# Side-chain changes in a nanobody designed against UPF0102 protein BGP75_09550

The target is the UPF0102 protein BGP75_09550 from Oceanospirillales.

Target sequence: MSRQHGNAIEQQALDYLSRQGLKLVTRNFNTKMGEIDLIMQDGKTLVFVEVRYRKSPLFGNSAESVTWRKQKKLTLTAEFFLQRNSQMQNYPCRFDVIACSPGKNTADINWIKNAFQP

Starting nanobody, numbered sequentially along the chain: EVQLVESGGGLVQPGGSLRLSCAASGRTFSDYSMGWFRQAPGQEREFVALILRDGSVIDYSDSAKGRFTISRDNAKNTVYLQMNSLKPEDTGVYFCAANTLLGGRKRYWGQGTQVTVSS

Structure prediction before any mutation:
């Protein structure tokens, strides 16, 4: 997926979540060990979002599952974020996936809340 | 639950060194990412240093870079902050913090240890 295509897909995921009432905290949060595509706030809950794109649906719907290795990296990156941002130290947290696939005019979006629990 | 006890604070002259320790009691110290924060009188508590629970990432505030070193010893359930080249602006109460997302969000603070840097 090209960088411009990936940016467009991420923007569509952000726009979708914003329409659902979530507020953006930051995007493309990077550490040495990993990155989180979107950090959103759903009320007082911090939502760490992985955005995925598949050209077509595949067996086992891998866009909905996050590998153990990726879960570990996302969890550590989220812990880094929380340590640096002490004002959010008491917020509940969850990990969501936005699974995108080709659609008519924009991507079809499948929002998977609590995609995994660390 | 985890209890954190800081030690090693004291009075030191500018340019001096101190080593802070944070001893953790309770289960599963290795499940927690650890950090150091400080608070000067009349100011908000500020980030100083962090070390992730697996040791993969260490980070520092701009004021700590090059002078402070965070480390952890999971066998002793302890995190350390080596502070060198101390300045009067480093004066404050230093707090240890433990954080994990494993099994739900958990965060704990120690009661702090005083560091005073004065000539």
């Amino acid at each position: 997926m090209s960088r411009q295509h990936g940016n467009a897909i991420e923007q569509q995921a952000l726009d979708y979540l914003s329409r659902q009432g979530l507020k953006l905290v930051t995007r493309n949060f990077n550490t040495k060990m990993g990155e989180i595509d979107l950090i959103m706030q759903d009320g007082k809950t911090l939502v760490f979002v992985e955005v995925r794109y598949r050209k077509s649906p595949l067996f086992g719907n891998s866009a909905e599952s996050v590998t153990w290795r990726k879960q570990k990296k996302l969890t550590l990156t989220a812990e880094f974020f929380l340590q640096r941002n002490s004002q959010m130290q008491n917020y509940p947290c969850r990990f969501d996936v936005i699974a995108c696939s080709p659609g008519k005019n924009t991507a079809d979006i499948n929002w998977i809340k609590n995609a995994f629990q660390p | 639950e985890v209890q954190l006890v800081e030690s090693g604070g004291g009075l030191v002259q500018p340019g001096g060194s101190l080593r802070l320790s944070c001893a953790a009691s309770g289960r599963t110290f290795s499940d927690y990412s650890m950090g150091w924060f400080r608070q000067a009188p009349g100011q908000e508590r500020e980030f100083v240093a962090l070390i992730l629970r697996d040791g993969s990432v260490i980070d520092y505030s701009d004021s700590a870079k090059g002078r402070f070193t965070i480390s952890r010893d999971n066998a002793k359930n302890t995190v350390y902050l080596q502070m060198n080249s101390l300045k009067p602006e480093d004066t404050g109460v230093y707090f240890c913090a433990a954080n994990t997302l494993l099994g739900g969000r958990k965060r704990y603070w120690g009661q702090g240890t005083q560091v005073t840097v004065s000539s």

All structures and binding outcomes described here are computed predictions, not measurements.

## 1. Mutant at position 53

The first change is arginine 53 to lysine, in the binder's CDR2. Arg53 lies against target Leu76 and forms a salt bridge with Glu79. The mutant scores far below the starting design and is discarded. No reliable complex is predicted. Since lysine keeps the charge, arginine's reach or forked hydrogen-bonding tip may matter.

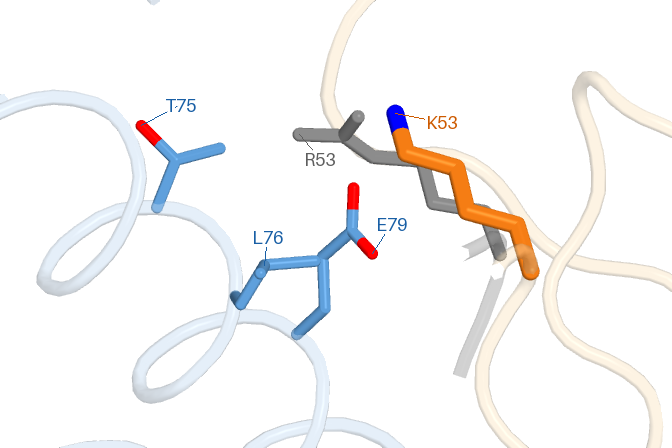
Arginine 53 (gray) to lysine (orange), with target Thr75, Leu76 and Glu79 (blue). Each close-up shows one of several predicted models, with close polar atoms joined by dashes; the discussion ignores those that don't recur across predictions.

## 2. Mutant at positions 50, 97 and 101

This mutant combines leucine 50 to aspartate, alanine 97 to lysine and leucine 101 to methionine. Leu50 meets target Phe80, Gln83 and Arg84, Ala97 grazes Gln83, and CDR3's Leu101 sits among Thr75, Ala78, Glu79, Leu82, Cys93 and Phe95. Scoring far below the start, the combination is dropped. Its placement is uncertain. Burying new charges could be costly, but no single change can be blamed.

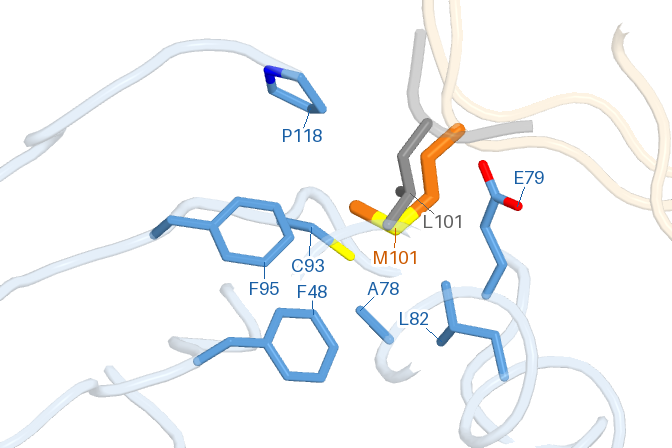
Leucine 101 to methionine, with target Ala78, Leu82, Cys93 and Phe95.

## 3. Mutant at position 99

In CDR3, asparagine 99 to aspartate alters a residue resting on target Gln83. The starting design stays, as this mutant scores far below it. Asp99 only brushes target Glu79, Leu82 and Gln83, and binder Gly103 loses its backbone hydrogen bond to Pro118. Repulsion from Glu79 may unsettle the loop.

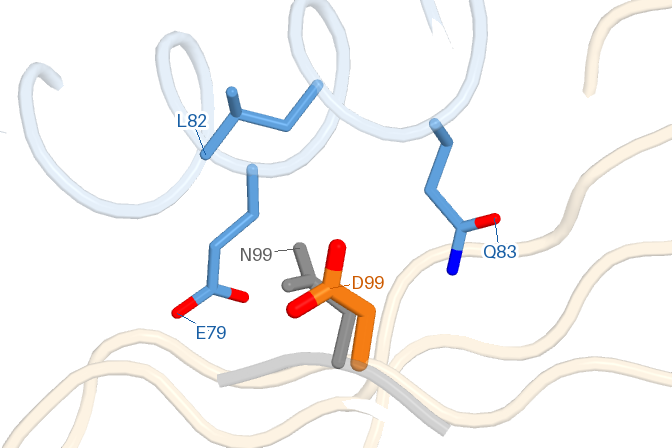
Asparagine 99 to aspartate, with target Glu79, Leu82 and Gln83.

## 4. Mutant at positions 33, 99 and 102

Here serine 33 to isoleucine joins asparagine 99 to histidine and leucine 102 to asparagine. Ser33, in CDR1, hydrogen-bonds to target Glu79, while Asn99 touches Gln83 and Leu102 touches Pro118. The mutant scores far below the start and is set aside. It has no dependable binding orientation. Losing the serine hydroxyl is one possible cause, inseparable from the other changes.

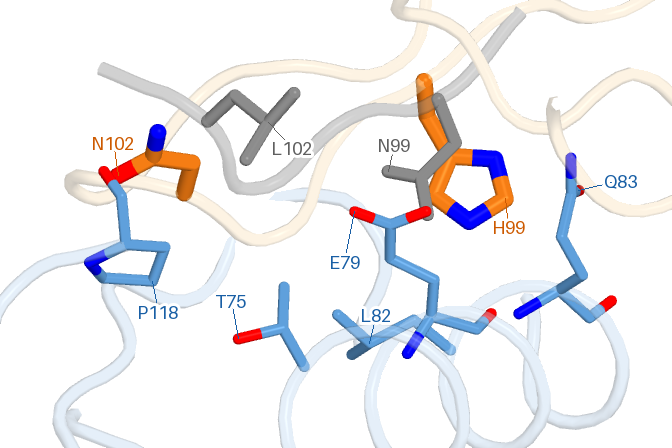
Leucine 102 to asparagine and asparagine 99 to histidine, overlaid on the earlier pose, with target Glu79, Gln83 and Pro118.

## 5. Mutant at position 53

Arginine 53 to asparagine puts a neutral amide in place of the side chain contacting target Leu76 and Glu79. This too scores far below the start and is rejected. No convincing complex emerges, plausibly because asparagine is short and cannot form the salt bridge.

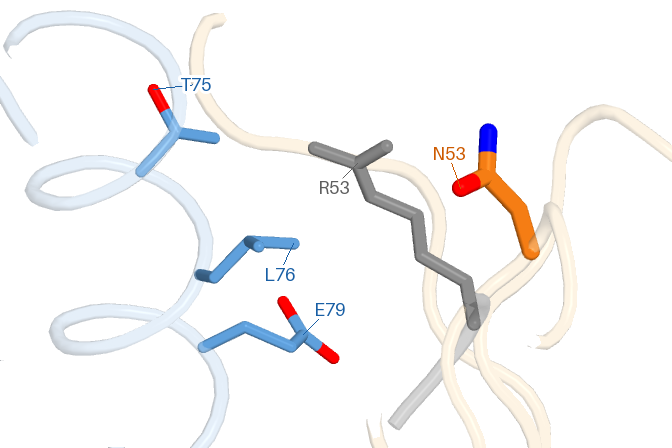
Arginine 53 to asparagine, with target Thr75, Leu76 and Glu79.

## 6. Mutant at position 57

Valine 57 to threonine adds a hydroxyl where CDR2 meets target Met33 and Phe80. The mutant scores above the start and becomes the best design so far. Thr57 keeps both contacts and reaches target Lys32, while binder Leu52 picks up Met33 and Ala97 gains a backbone hydrogen bond to Gln83. A similarly shaped but more polar residue may suit this edge of the hydrophobic patch.

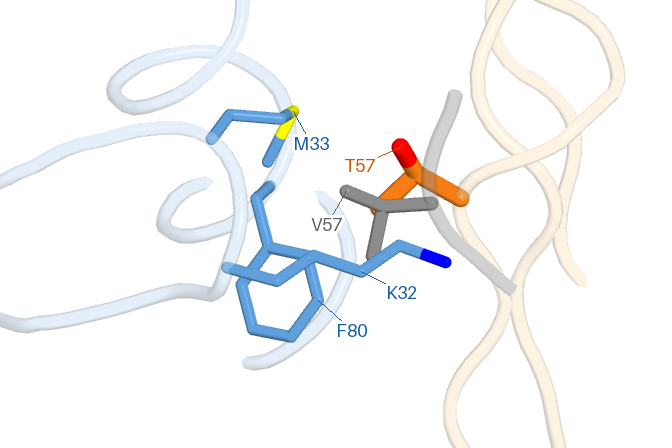
Valine 57 to threonine, with target Lys32, Met33 and Phe80.

## 7. Mutant at position 52

Leucine 52 to isoleucine reshapes a CDR2 side chain touching target Met33, Leu76 and Phe80. It scores level with the best design so far and is not adopted. Ile52 loses Leu76 but holds the other two, suggesting that either isomer covers enough nonpolar surface.

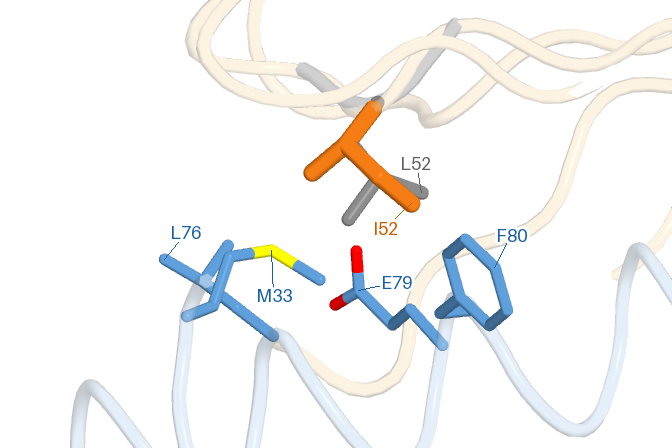
Leucine 52 to isoleucine, with target Met33, Leu76 and Phe80.

## 8. Mutant at positions 35, 50 and 102

The changes are glycine 35 to arginine, leucine 50 to arginine and leucine 102 to isoleucine. Gly35 skims target Gln83, Leu50 contacts Phe80, Gln83 and Arg84, and Leu102 rests on Pro118. The mutant is abandoned, scoring far below the best design so far. Its docking is unresolved. Two bulky cations near target Arg84 could bring crowding and repulsion, though neither is tested alone.

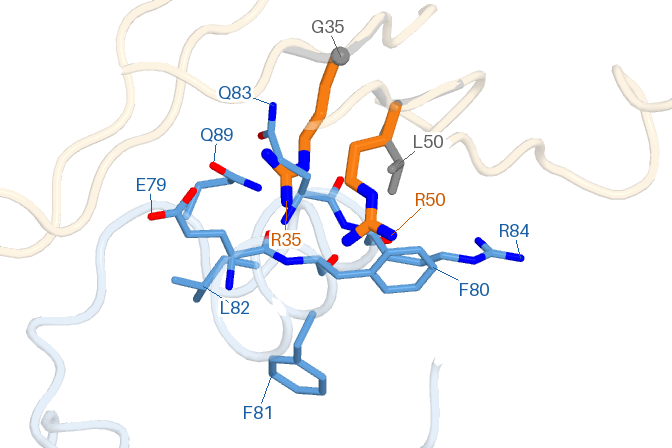
Leucine 50 and glycine 35 to arginine, overlaid on the earlier pose, with target Phe80, Gln83 and Arg84.

## 9. Mutant at position 99

Asparagine 99 to valine makes the residue against target Gln83 nonpolar. This mutant scores above the best design so far and replaces it. Val99 keeps that contact, framework Phe37 also reaches Gln83, and binder Arg105 trades packing against Gln89 for Asn90. Taken with the aspartate result, this suggests a sheltered site that prefers a small hydrophobic group.

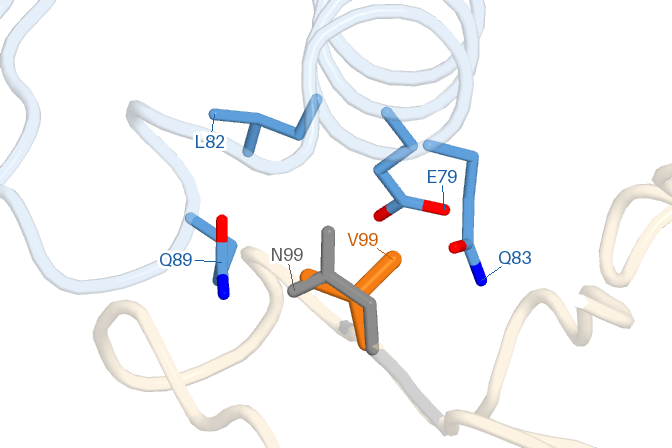
Asparagine 99 to valine, with target Glu79, Leu82 and Gln83.

## 10. Mutant at position 53

Arginine 53 to methionine keeps a long side chain but removes the charge at the contact with target Leu76 and Glu79. The result scores far below the best design so far and is discarded. The binder cannot be placed reliably. Alongside lysine and asparagine, methionine suggests that the guanidinium group itself is needed.

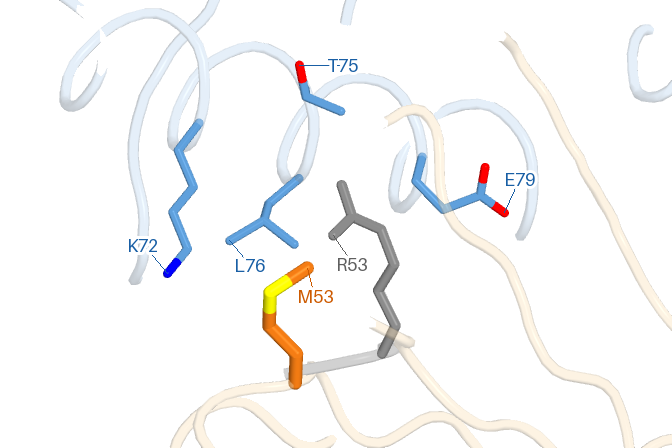
Arginine 53 to methionine, with target Leu76 and Glu79.

## 11. Mutant at position 105

Arginine 105 to leucine alters a CDR3 residue that hydrogen-bonds to the backbone of target Gln89 and Tyr91 and touches Asn90, Tyr91 and Cys93. The mutant scores about the same as the best design so far, and arginine stays. Leu105 makes only faint contacts here, so the hydrogen bonds may contribute little net benefit.

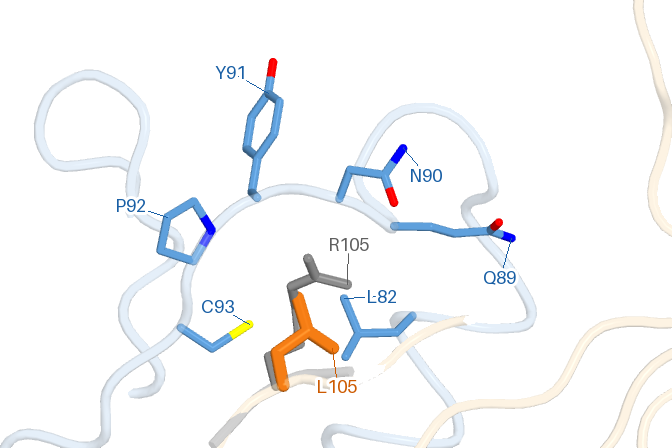
Arginine 105 to leucine, with target Leu82 and Gln89 through Cys93.

## 12. Mutant at position 56

Serine 56 to aspartate charges a CDR2 position that has no consistent target contact. Scoring neither above nor below the best design so far, it is not kept. Asp56 just grazes target Lys32, probably too loosely for the opposite charges to help.

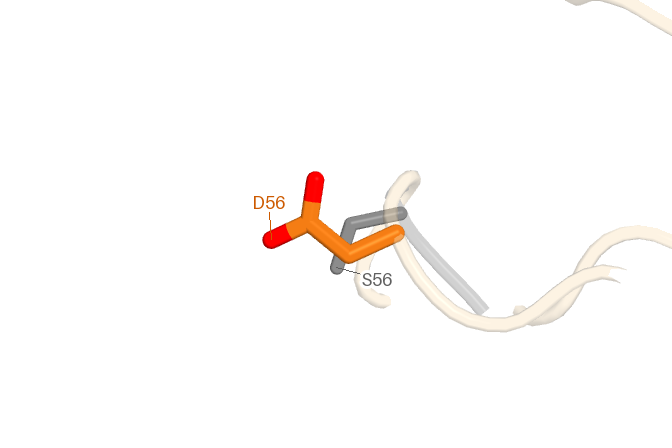
Serine 56 to aspartate, with no target residue near enough to draw.

## 13. Mutant at positions 52, 56 and 107

Leucine 52 to isoleucine and serine 56 to aspartate return, together with arginine 107 to phenylalanine. Leu52 touches target Leu76 and Phe80, and Ser56 has no stable partner. CDR3's Arg107 lies against Gln89 and hydrogen-bonds to Gln83 and the Leu82 backbone. The mutant scores above the best design so far, and all three changes carry forward.

Ile52 contacts target Met33, Leu76 and Phe80, Asp56 makes a backbone hydrogen bond with Lys32, and Phe107 lies on Leu82 and Gln89. Because the first two changes are neutral singly, the aromatic ring is a plausible contributor, but they may act together.

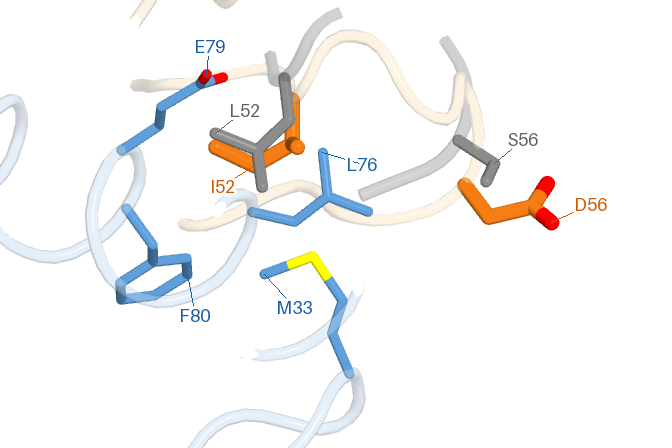
Leucine 52 to isoleucine and serine 56 to aspartate, with target Met33, Leu76 and Phe80.

## 14. Mutant at positions 50, 101 and 105

Leucines 50 and 101 change to isoleucine, and arginine 105 to phenylalanine. Leu50 touches target Phe80, Gln83 and Arg84, Leu101 nestles among Ala78, Glu79, Leu82, Cys93 and Phe95, and Arg105 hydrogen-bonds to the Gln89 and Tyr91 backbone. This combination scores far below the best design so far and is dropped.

Ile50 loses Arg84, Ile101 exchanges Ala78, Leu82 and Cys93 for Thr75 and Pro118, and Phe105 lacks the hydrogen bonds. Since position 105 tolerates leucine, the isoleucines' branching may fit poorly, although the ring could also be responsible.

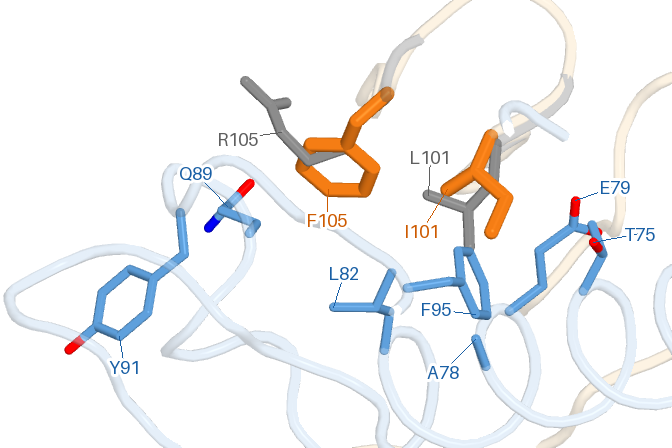
Leucine 101 to isoleucine and arginine 105 to phenylalanine, with target Glu79, Leu82, Gln89 and Phe95.

## 15. Mutant at position 33

Serine 33 to arginine enlarges a binder residue that hydrogen-bonds to target Glu79 and makes a backbone hydrogen bond with Gln83. The mutant scores far below the best design so far, which stands. No trustworthy complex is predicted. Although its charge complements Glu79, arginine probably lacks room.

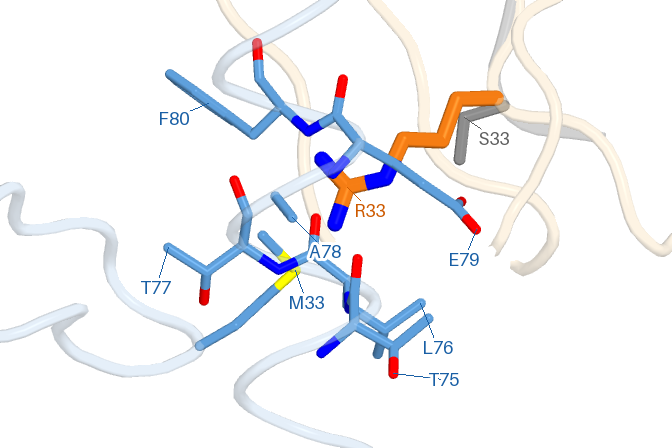
Serine 33 to arginine, overlaid on the earlier pose, with target Leu76, Glu79 and Phe80.

## 16. Mutant at position 57

Threonine 57 to valine restores the original residue where Thr57 touches target Lys32, Met33 and Phe80. It scores on a par with the best design so far, and threonine is retained. Binder residues 56 and 57 lose Lys32, while Asp54 gains a salt bridge with target Lys72. This may compensate, and threonine's earlier advantage appears to depend on its surroundings.

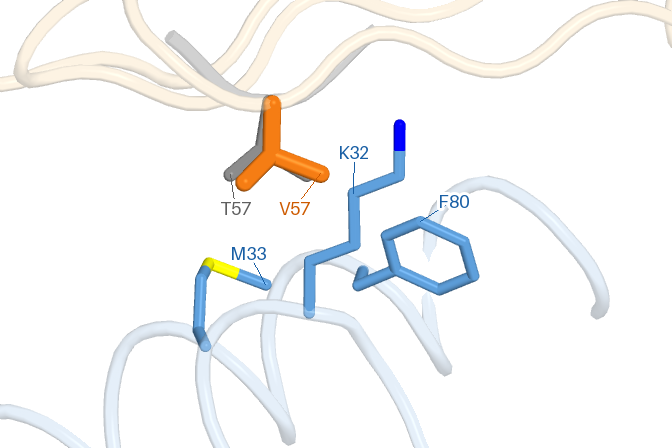
Threonine 57 to valine, with target Lys32, Met33 and Phe80.

## What the predictions favor

The overall best is mutant 13, carrying Ile52, Asp56, Thr57, Val99 and Phe107. It scores far above the start, with a confidently predicted interface.

Final sequence: EVQLVESGGGLVQPGGSLRLSCAASGRTFSDYSMGWFRQAPGQEREFVALIIRDGDTIDYSDSAKGRFTISRDNAKNTVYLQMNSLKPEDTGVYFCAAVTLLGGRKFYWGQGTQVTVSS

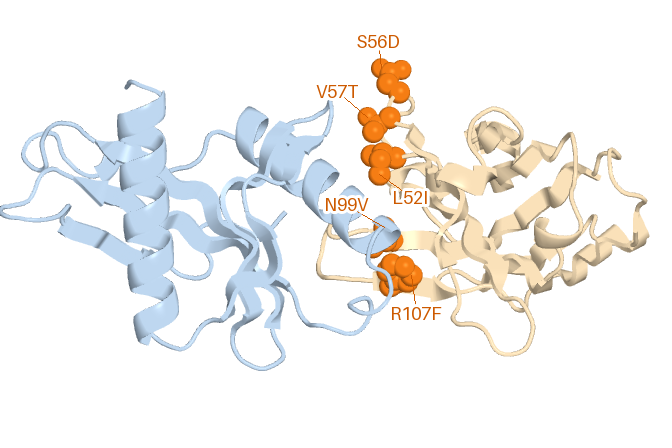
The final complex, with the target pale blue, the binder pale orange and changed side chains as orange spheres.

The predictions favor a binder that grips the target helix from Thr75 to Arg84. Target Glu79 is best served by arginine at binder position 53 and a small hydrogen-bonding serine at 33. Nonpolar residues at 50 and 52 cover Phe80, with Asp59 pairing with Arg84. In CDR3, valine suits 99, Leu101 fills the pocket around target Leu82, Cys93 and Phe95, and Phe107 adds cover over Leu82. Positions 52, 56, 57 and 105 allow some variation.

The predictions argue against replacing Arg53, even with lysine, and against bulk at 33 or negative charge at 99. Leu50 and Leu101 are safest left alone, though the evidence for them comes only from combined changes.